The target was a DUF3237 family protein from Alphaproteobacteria, or possibly one domain of it. Its site was a broad surface of strands, loops and short helices, rich in aromatic and other nonpolar side chains.

Target sequence: MNNLIIKKSQIVEAQFQGTFTVGQRYQFTEVPNLSQNNIILYGIECFVNTQLITTPNGNAVIAAADAPRVLVTFRNINKEEFVYQMPIYSLIRSNNGGFITMFKPQLINLTDCYIQALSAGTLVANQSVAFNFYYDLV

Starting binder, a minibinder of 68 residues: SLSEEEEKILEKELKSIRKQYQRAIEILKDSGDATPEELEFLRERMEENIEILRKEVDPEKIREFLNQ

Structure prediction before any mutation:
Amino acid sequence: MNNLIIKKSQIVEAQFQGTFTVGQRYQFTEVPNLSQNNIILYGIECFVNTQLITTPNGNAVIAAADAPRVLVTFRNINKEEFVYQMPIYSLIRSNNGGFITMFKPQLINLTDCYIQALSAGTLVANQSVAFNFYYDLV
Amino acid sequence: SLSEEEEKILEKELKSIRKQYQRAIEILKDSGDATPEELEFLRERMEENIEILRKEVDPEKIREFLNQ
């Protein structure tokens, strides 16, 4: 049986774009050549501003202190959650003993995935949560 | 079915994820930033996520990736 070696990774972001509202779902920001197609997601890790101050798009990354209150949901194209309103705190590799969370292959579209804030903390509009996706193209 | 090695990797990852989830809950509790209802919501979601991840995490891929 052939084992796949994951060769692609890309930083993506979900932004509290526009007005910041507790509980509101915010989708991931479009990434050229990634957002227009389904992708096969194998793994994720998350960054807060102690690891990444600014996303590649120039958006400020949220403060580390807010990681417990920001929840992320990843759904596959069949609308099955494989991460469901989980504090991003648990997905920060340095907190998790260096582990990157790896999945059985999930066919996703970024529009099916989102973040929400449970409470405001220091969060403000237009800040982002950044993720590194380990993935392949369909 | 998972081999014994794969089961060990899976349980180690799930234990780590649970620990960090619980740490997140304690941070919100200690800071006063979450109501008792919000804390209970997070605890219930933690158990749901652990059961989802038990099915969806790939322990062989974790081992292979980390050894790269």

The binder's first helix lay against target Pro68, Tyr89 and Phe99, its second ran along target Phe82 to Met86, and its third covered target Met102. All structures and binding outcomes here were predicted by computer, not measured. Each round edited the best binder so far, called the parent, and was compared with it.

Round 1 made Lys12→Phe + Asp58→Phe + Glu64→Gln, and predicted binding was greatly reduced. Phe58, in the loop before the third helix, lay against target Phe103 and Lys104 but lacked the aspartate's backbone hydrogen bond to target Met102. Gln64 lost a hydrogen bond to target Asn3, and Phe12 only grazed target Phe99. The new aromatic contacts apparently could not repay the lost polar ones.

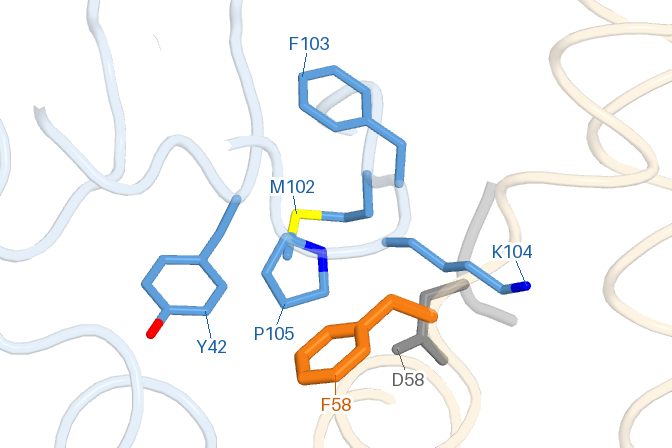
Asp58→Phe near target Met102, Phe103 and Lys104, with the old side chain gray, the new one orange and target residues blue. Each close-up shows one of several predicted models, with close polar atoms joined by dashes; the discussion ignores those that don't recur across predictions.

In round 2, Ser16→Gln + Asp33→Tyr + Asp58→Leu + Ile62→Tyr ranked far lower. The variant could not be placed reliably on the target, so its contacts were unknown. In the parent, Asp33 formed a salt bridge with target Arg69, which tyrosine cannot make, while Asp58 and Ile62 both met target Met102. Disturbing either area may have been costly.

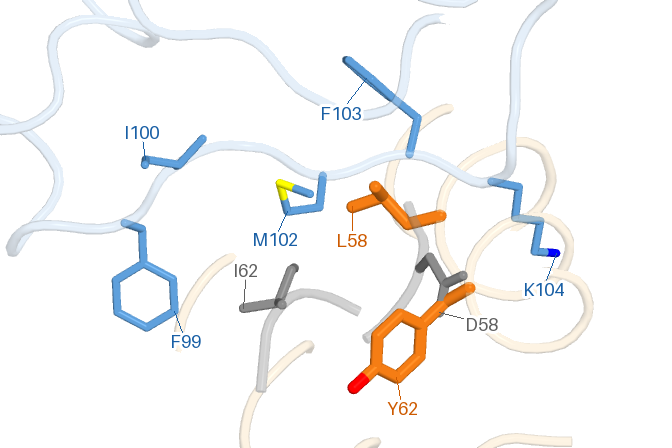
Asp58→Leu and Ile62→Tyr, laid onto the parent's pose, near target Phe99, Met102 and Lys104.

Round 3 tried Asn49→Tyr alone, and predicted affinity fell sharply. Asn49, on the second helix, had hydrogen-bonded to the backbone of target Tyr84 and nestled against that residue and target Met86. The variant gave no trustworthy complex. A short amide suits the exposed edge of a strand, and the large ring probably could neither fit nor replace its bond.

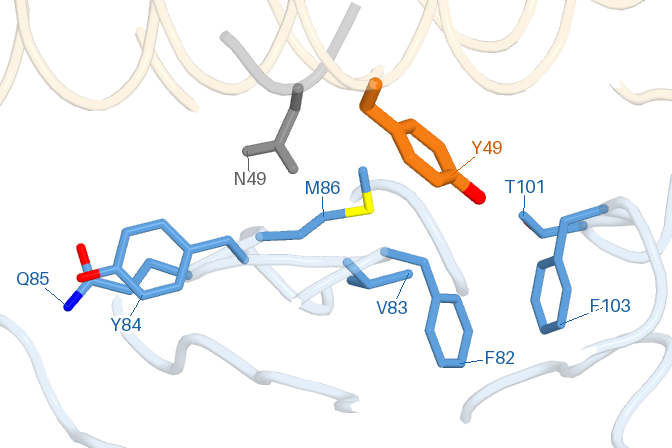
Asn49→Tyr beside target Tyr84, Gln85 and Met86.

Round 4 tested Glu13→Leu, which improved predicted binding. On the first helix, the glutamate had touched only target Phe99, whereas leucine reached target Asn96 as well. An uncharged side chain was plausibly a better neighbour for the aromatic ring than a carboxylate, which prefers water. This variant became the parent.

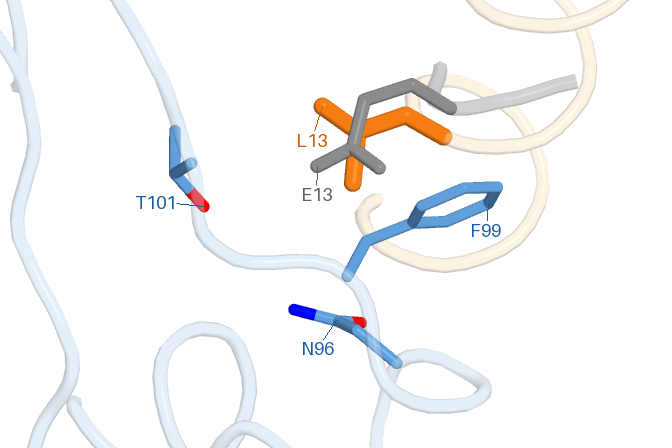
Glu13→Leu beside target Asn96 and Phe99.

With Glu56→Met in round 5, predicted affinity dropped steeply. At the end of the second helix, methionine kept the backbone hydrogen bond to target Lys104 and lay against target Phe82, Phe103 and Gln106. It could not, however, reproduce the glutamate's hydrogen bond to Gln106. That polar link seemed to be worth more than the added nonpolar contact.

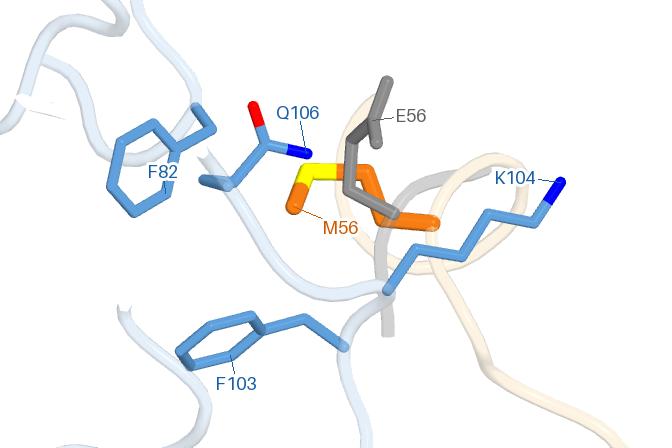
Glu56→Met among target Phe82, Phe103, Lys104 and Gln106.

Round 6 combined Tyr21→Gln + Arg45→Asn + Ile52→Leu + Lys61→Arg and ranked much lower. Gln21 gave up contacts with target Gln85, Pro87 and Ser90. Asn45 bonded to the backbone of target Tyr84 and Gln85 but no longer lay along them as arginine had, and Leu52 only brushed target Phe82. Arg61 traded target Met102 for Ile5 and Pro105. Thinner packing along the second helix was one likely cause.

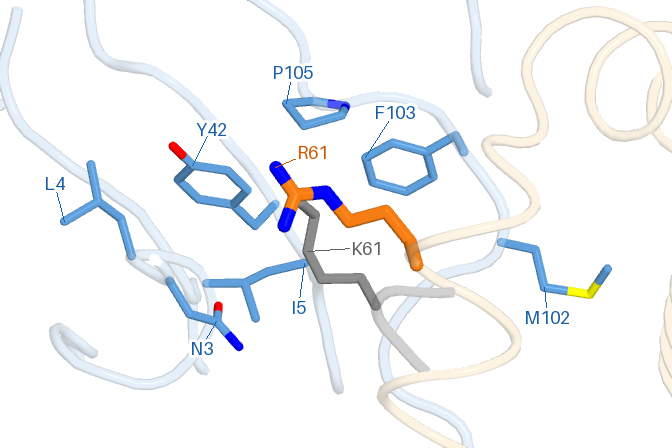
Lys61→Arg near target Ile5, Tyr42, Met102 and Pro105.

Round 7 introduced Ala34→Val + Glu56→Asn + Val57→Met + Lys61→Leu, and predicted affinity rose. Val34 and Met57, both in loops, firmed up marginal contacts with target Leu118 and Thr101, respectively. Asn56 preserved the hydrogen bonds to target Lys104 and Gln106 while adding contact with target Phe82. Leu61 covered target Tyr42 and Met102 as lysine had, but without a charge. No single edit could be credited, and all four were carried forward.

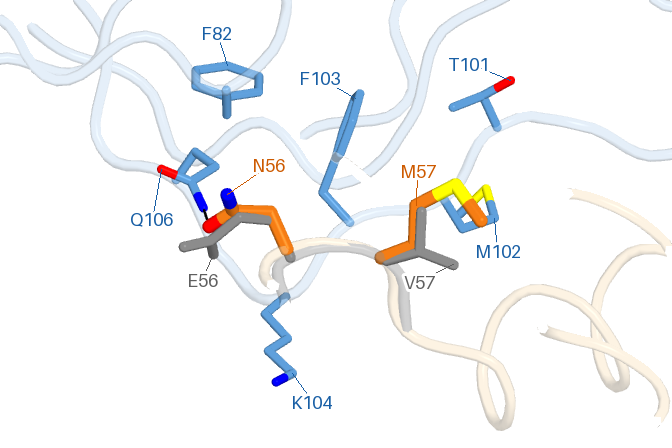
Glu56→Asn and Val57→Met near target Phe82, Thr101, Lys104 and Gln106.

In round 8, Leu13→Glu + Ile27→Val + Asn56→Trp + Phe65→Leu reduced predicted binding. The first edit undid the change of round 4. Val27 no longer reached target Tyr89, and Leu65 kept target Ile100 but lost Lys7, Met102 and Tyr134, as might be expected of smaller side chains. Trp56 spread over target Glu80, Phe82 and Gln106 without hydrogen-bonding to the last.

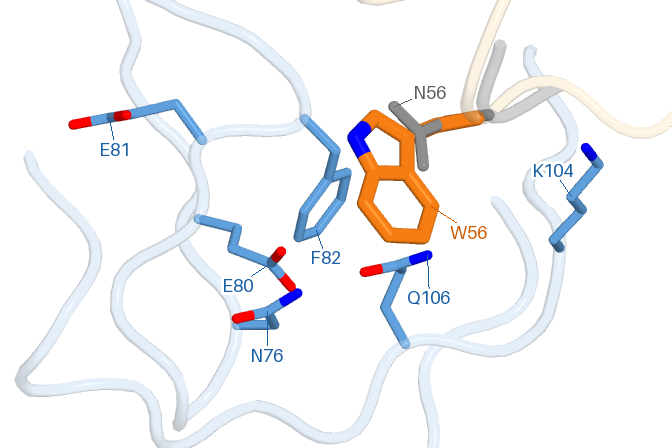
Asn56→Trp near target Glu80, Phe82 and Gln106.

Round 9 made Leu13→Ala + Tyr21→Thr + Asp58→Glu, and the design ranked higher. Thr21, on the first helix, left target Met86 but stayed against Pro87, and its hydroxyl added a hydrogen bond to target Ser90. Glu58 kept the aspartate's contacts. Ala13 still touched target Phe99 but not Asn96, suggesting that shedding the charge had mattered more in round 4 than leucine's reach. The three edits passed together into the new parent.

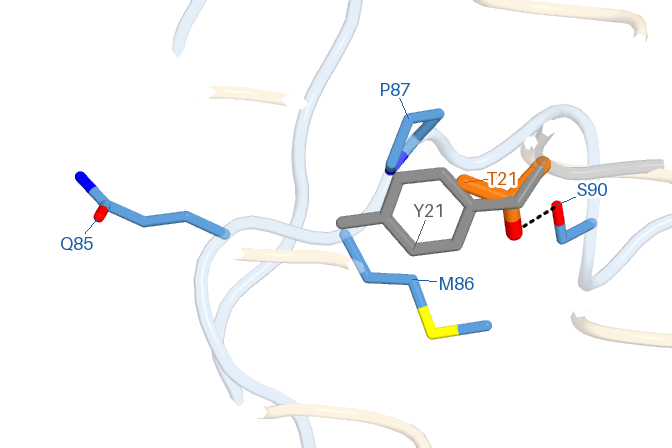
Tyr21→Thr beside target Met86, Pro87 and Ser90.

Round 10 brought Asp33→Ser + Leu42→Phe + Asn56→Tyr + Phe65→Tyr, and predicted affinity fell. Ser33 made only a hydrogen bond to target Arg69, giving up the salt bridge and a bond to target Ser119. Tyr56 bonded to target Glu80 instead of Gln106, while Tyr65 kept the same partners. Phe42 gained target Pro87, but binder Val34 and Glu38 came away from target Leu118, perhaps displaced by the larger ring.

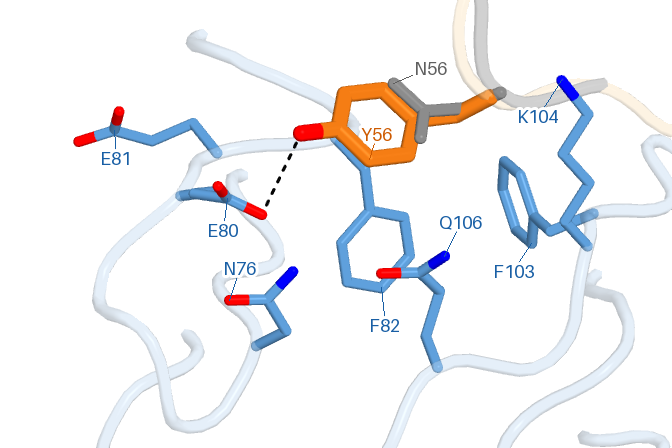
Asn56→Tyr near target Glu80, Phe82 and Gln106.

In round 11, Ser16→Asn + Arg45→His + Asn56→Gln + Leu61→Ile ranked far below the parent. His45 made no lasting contact, whereas arginine had lain along target Tyr84 and Gln85 and hydrogen-bonded to the latter. Asn16 lost serine's hydrogen bond to target Asn96, and Ile61 lost target Tyr42. Because Gln56 retained all the asparagine's contacts, suspicion fell on the other edits, especially at position 45.

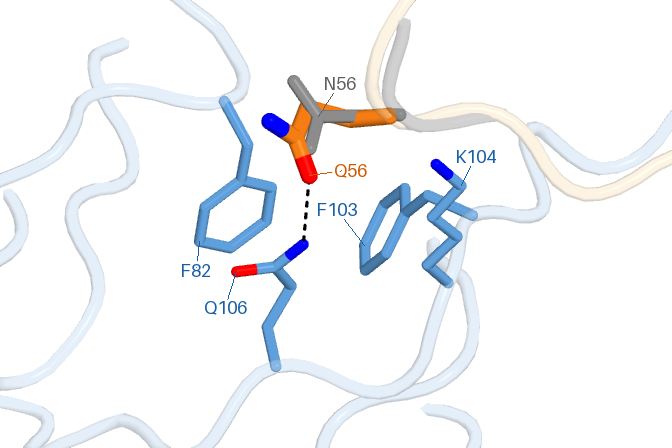
Asn56→Gln near target Phe82, Lys104 and Gln106.

Round 12 tested Ser16→Lys + Ala24→Pro + Glu38→Arg, with a large fall in predicted affinity. Lys16 exchanged the bond to target Asn96 for contact with Phe99, and Arg38 added a bond to the backbone of target Leu118. Pro24 kept target Pro68 and Tyr89 and gained Pro87, yet binder Thr21 lost its hold on target Pro87 and Ser90. Proline lacks the amide hydrogen that a helix needs, so it may have distorted this stretch.

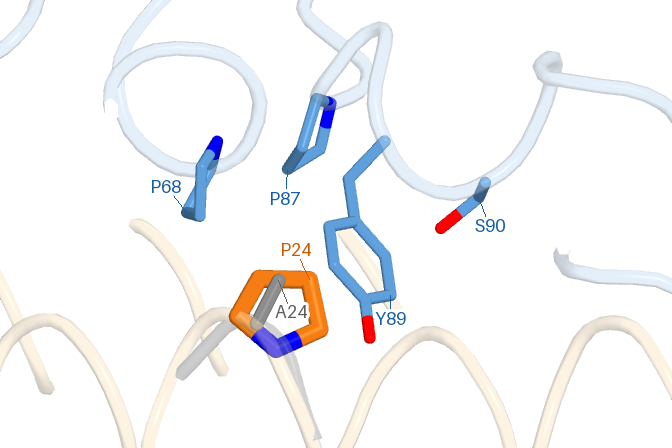
Ala24→Pro among target Pro68, Pro87 and Tyr89.

After Arg45→Glu + Leu53→Tyr + Ile62→Leu in round 13, predicted binding was much reduced. Glu45 touched target Tyr84 but lost Gln85, Tyr53 moved from target Met86 to Thr101, and Leu62 kept target Met102 but not Phe99. Every replacement of Arg45 had now accompanied a steep decline. This suggested that its long, hydrogen-bonding side chain mattered, although it was never edited alone.

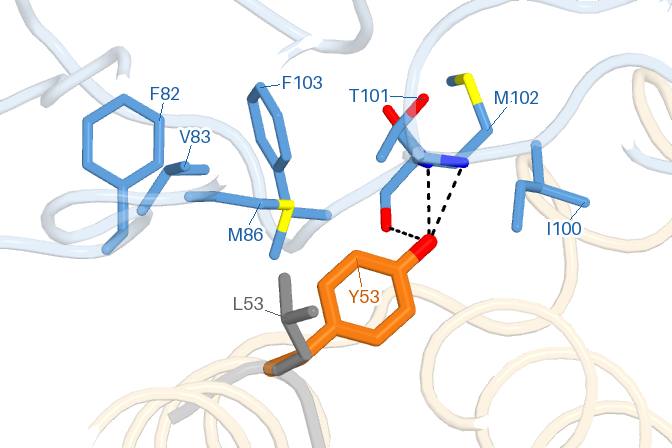
Leu53→Tyr near target Met86, Thr101 and Phe103.

Round 14 combined Gln20→Leu + Leu28→Tyr + Phe41→Tyr + Leu66→Ala and ranked lower. Leu20 kept its neighbours but could not hydrogen-bond to the backbone of target Asn95. Tyr28 turned from target Pro68 and Arg69 toward Leu118 and Ser119, possibly crowding out binder Val34 and Glu38, which both lost Leu118. Neither Tyr41 nor Ala66 held a steady contact, though Leu66 had touched target Phe99.

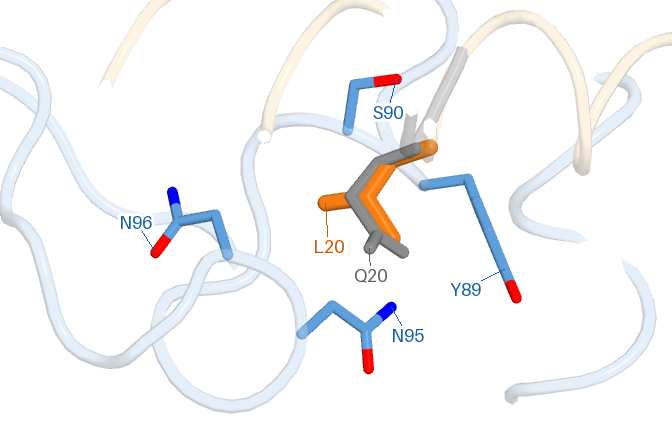
Gln20→Leu near target Tyr89, Ser90, Asn95 and Asn96.

Round 15 made the single edit Val34→Thr, and predicted binding was essentially unchanged. Threonine, similar in shape but more polar, only skimmed target Leu118 and Ser119, while binder Phe41 came into contact with Leu118. That shift may have offset the looser fit of the loop. The parent was retained.

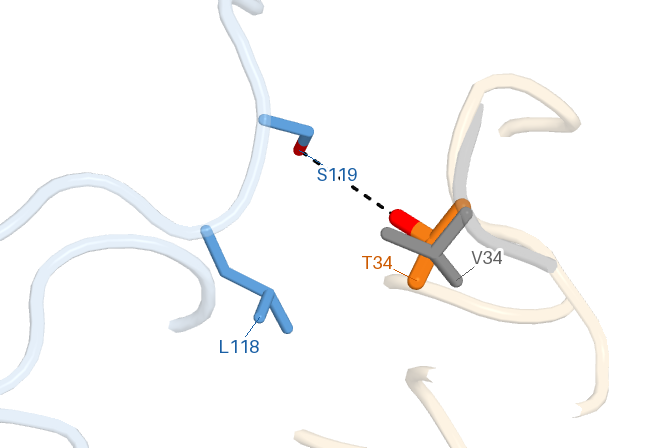
Val34→Thr beside target Leu118 and Ser119.

In round 16, Gln20→Lys + Ile62→Met + Leu66→Ala ranked about level with the parent, which again stayed. Lys20 still lay against target Tyr89 and Ser90 and bonded to the backbone of target Ile92 instead of Asn95. Met62 and Ala66 both lost target Phe99, and binder Ser16 lost its bond to target Asn96. Those contacts therefore looked dispensable, unless the edits compensated for one another.

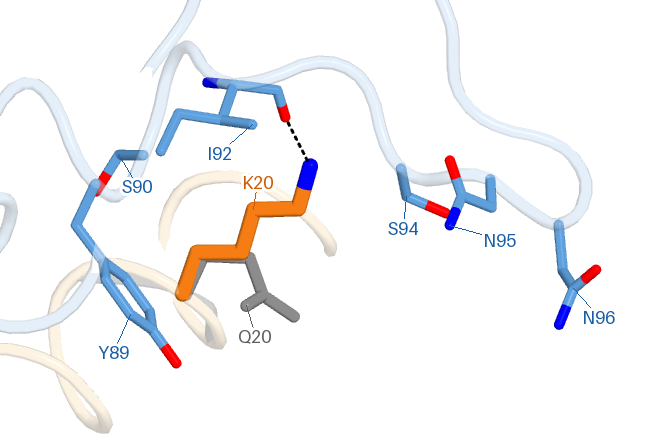
Gln20→Lys near target Tyr89, Ser90, Ile92 and Asn95.

The best design was the one from round 9. It ranked far above the start, with a confidently predicted interface, and carried Glu13→Ala + Tyr21→Thr + Ala34→Val + Glu56→Asn + Val57→Met + Asp58→Glu + Lys61→Leu.

Final sequence: SLSEEEEKILEKALKSIRKQTQRAIEILKDSGDVTPEELEFLRERMEENIEILRKNMEPELIREFLNQ

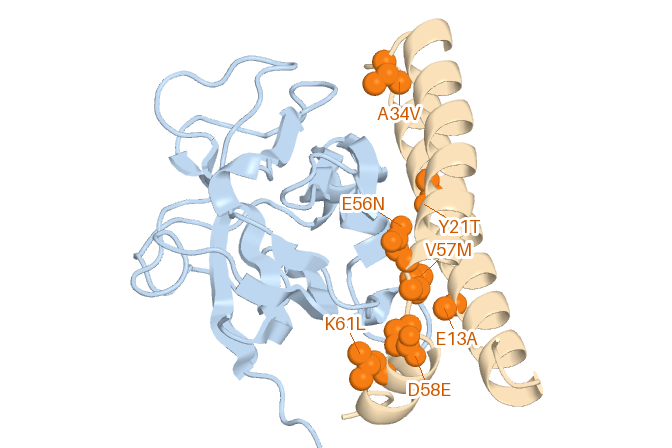
The final complex, with the target pale blue, the binder pale orange and side chains that differ from the start as orange spheres.

Overall, the predictions favored well-placed hydrogen bonds amid closely fitted nonpolar contacts. Single edits gave the firmest evidence, supporting a small amide at binder position 49 against the backbone of target Tyr84, a hydrogen-bonding side chain at 56 for target Gln106, and an uncharged residue at 13 beside target Phe99. Grouped edits pointed to Arg45 along target Tyr84 and Gln85, Asp33 opposite target Arg69, Thr21 at target Ser90, and an acidic residue at 58, whose backbone paired with target Met102.

Around these, the favored design placed Ala24, Ile27 and Leu28 over the patch formed by target Pro68 and Tyr89, and Leu61, Ile62 and Phe65 over target Met102. Binder positions 20, 34 and 66 tolerated some change. The predictions argued against proline within the first helix, shorter side chains at 45, and bulky or nonpolar replacements for the polar anchors, even when they touched more of the target.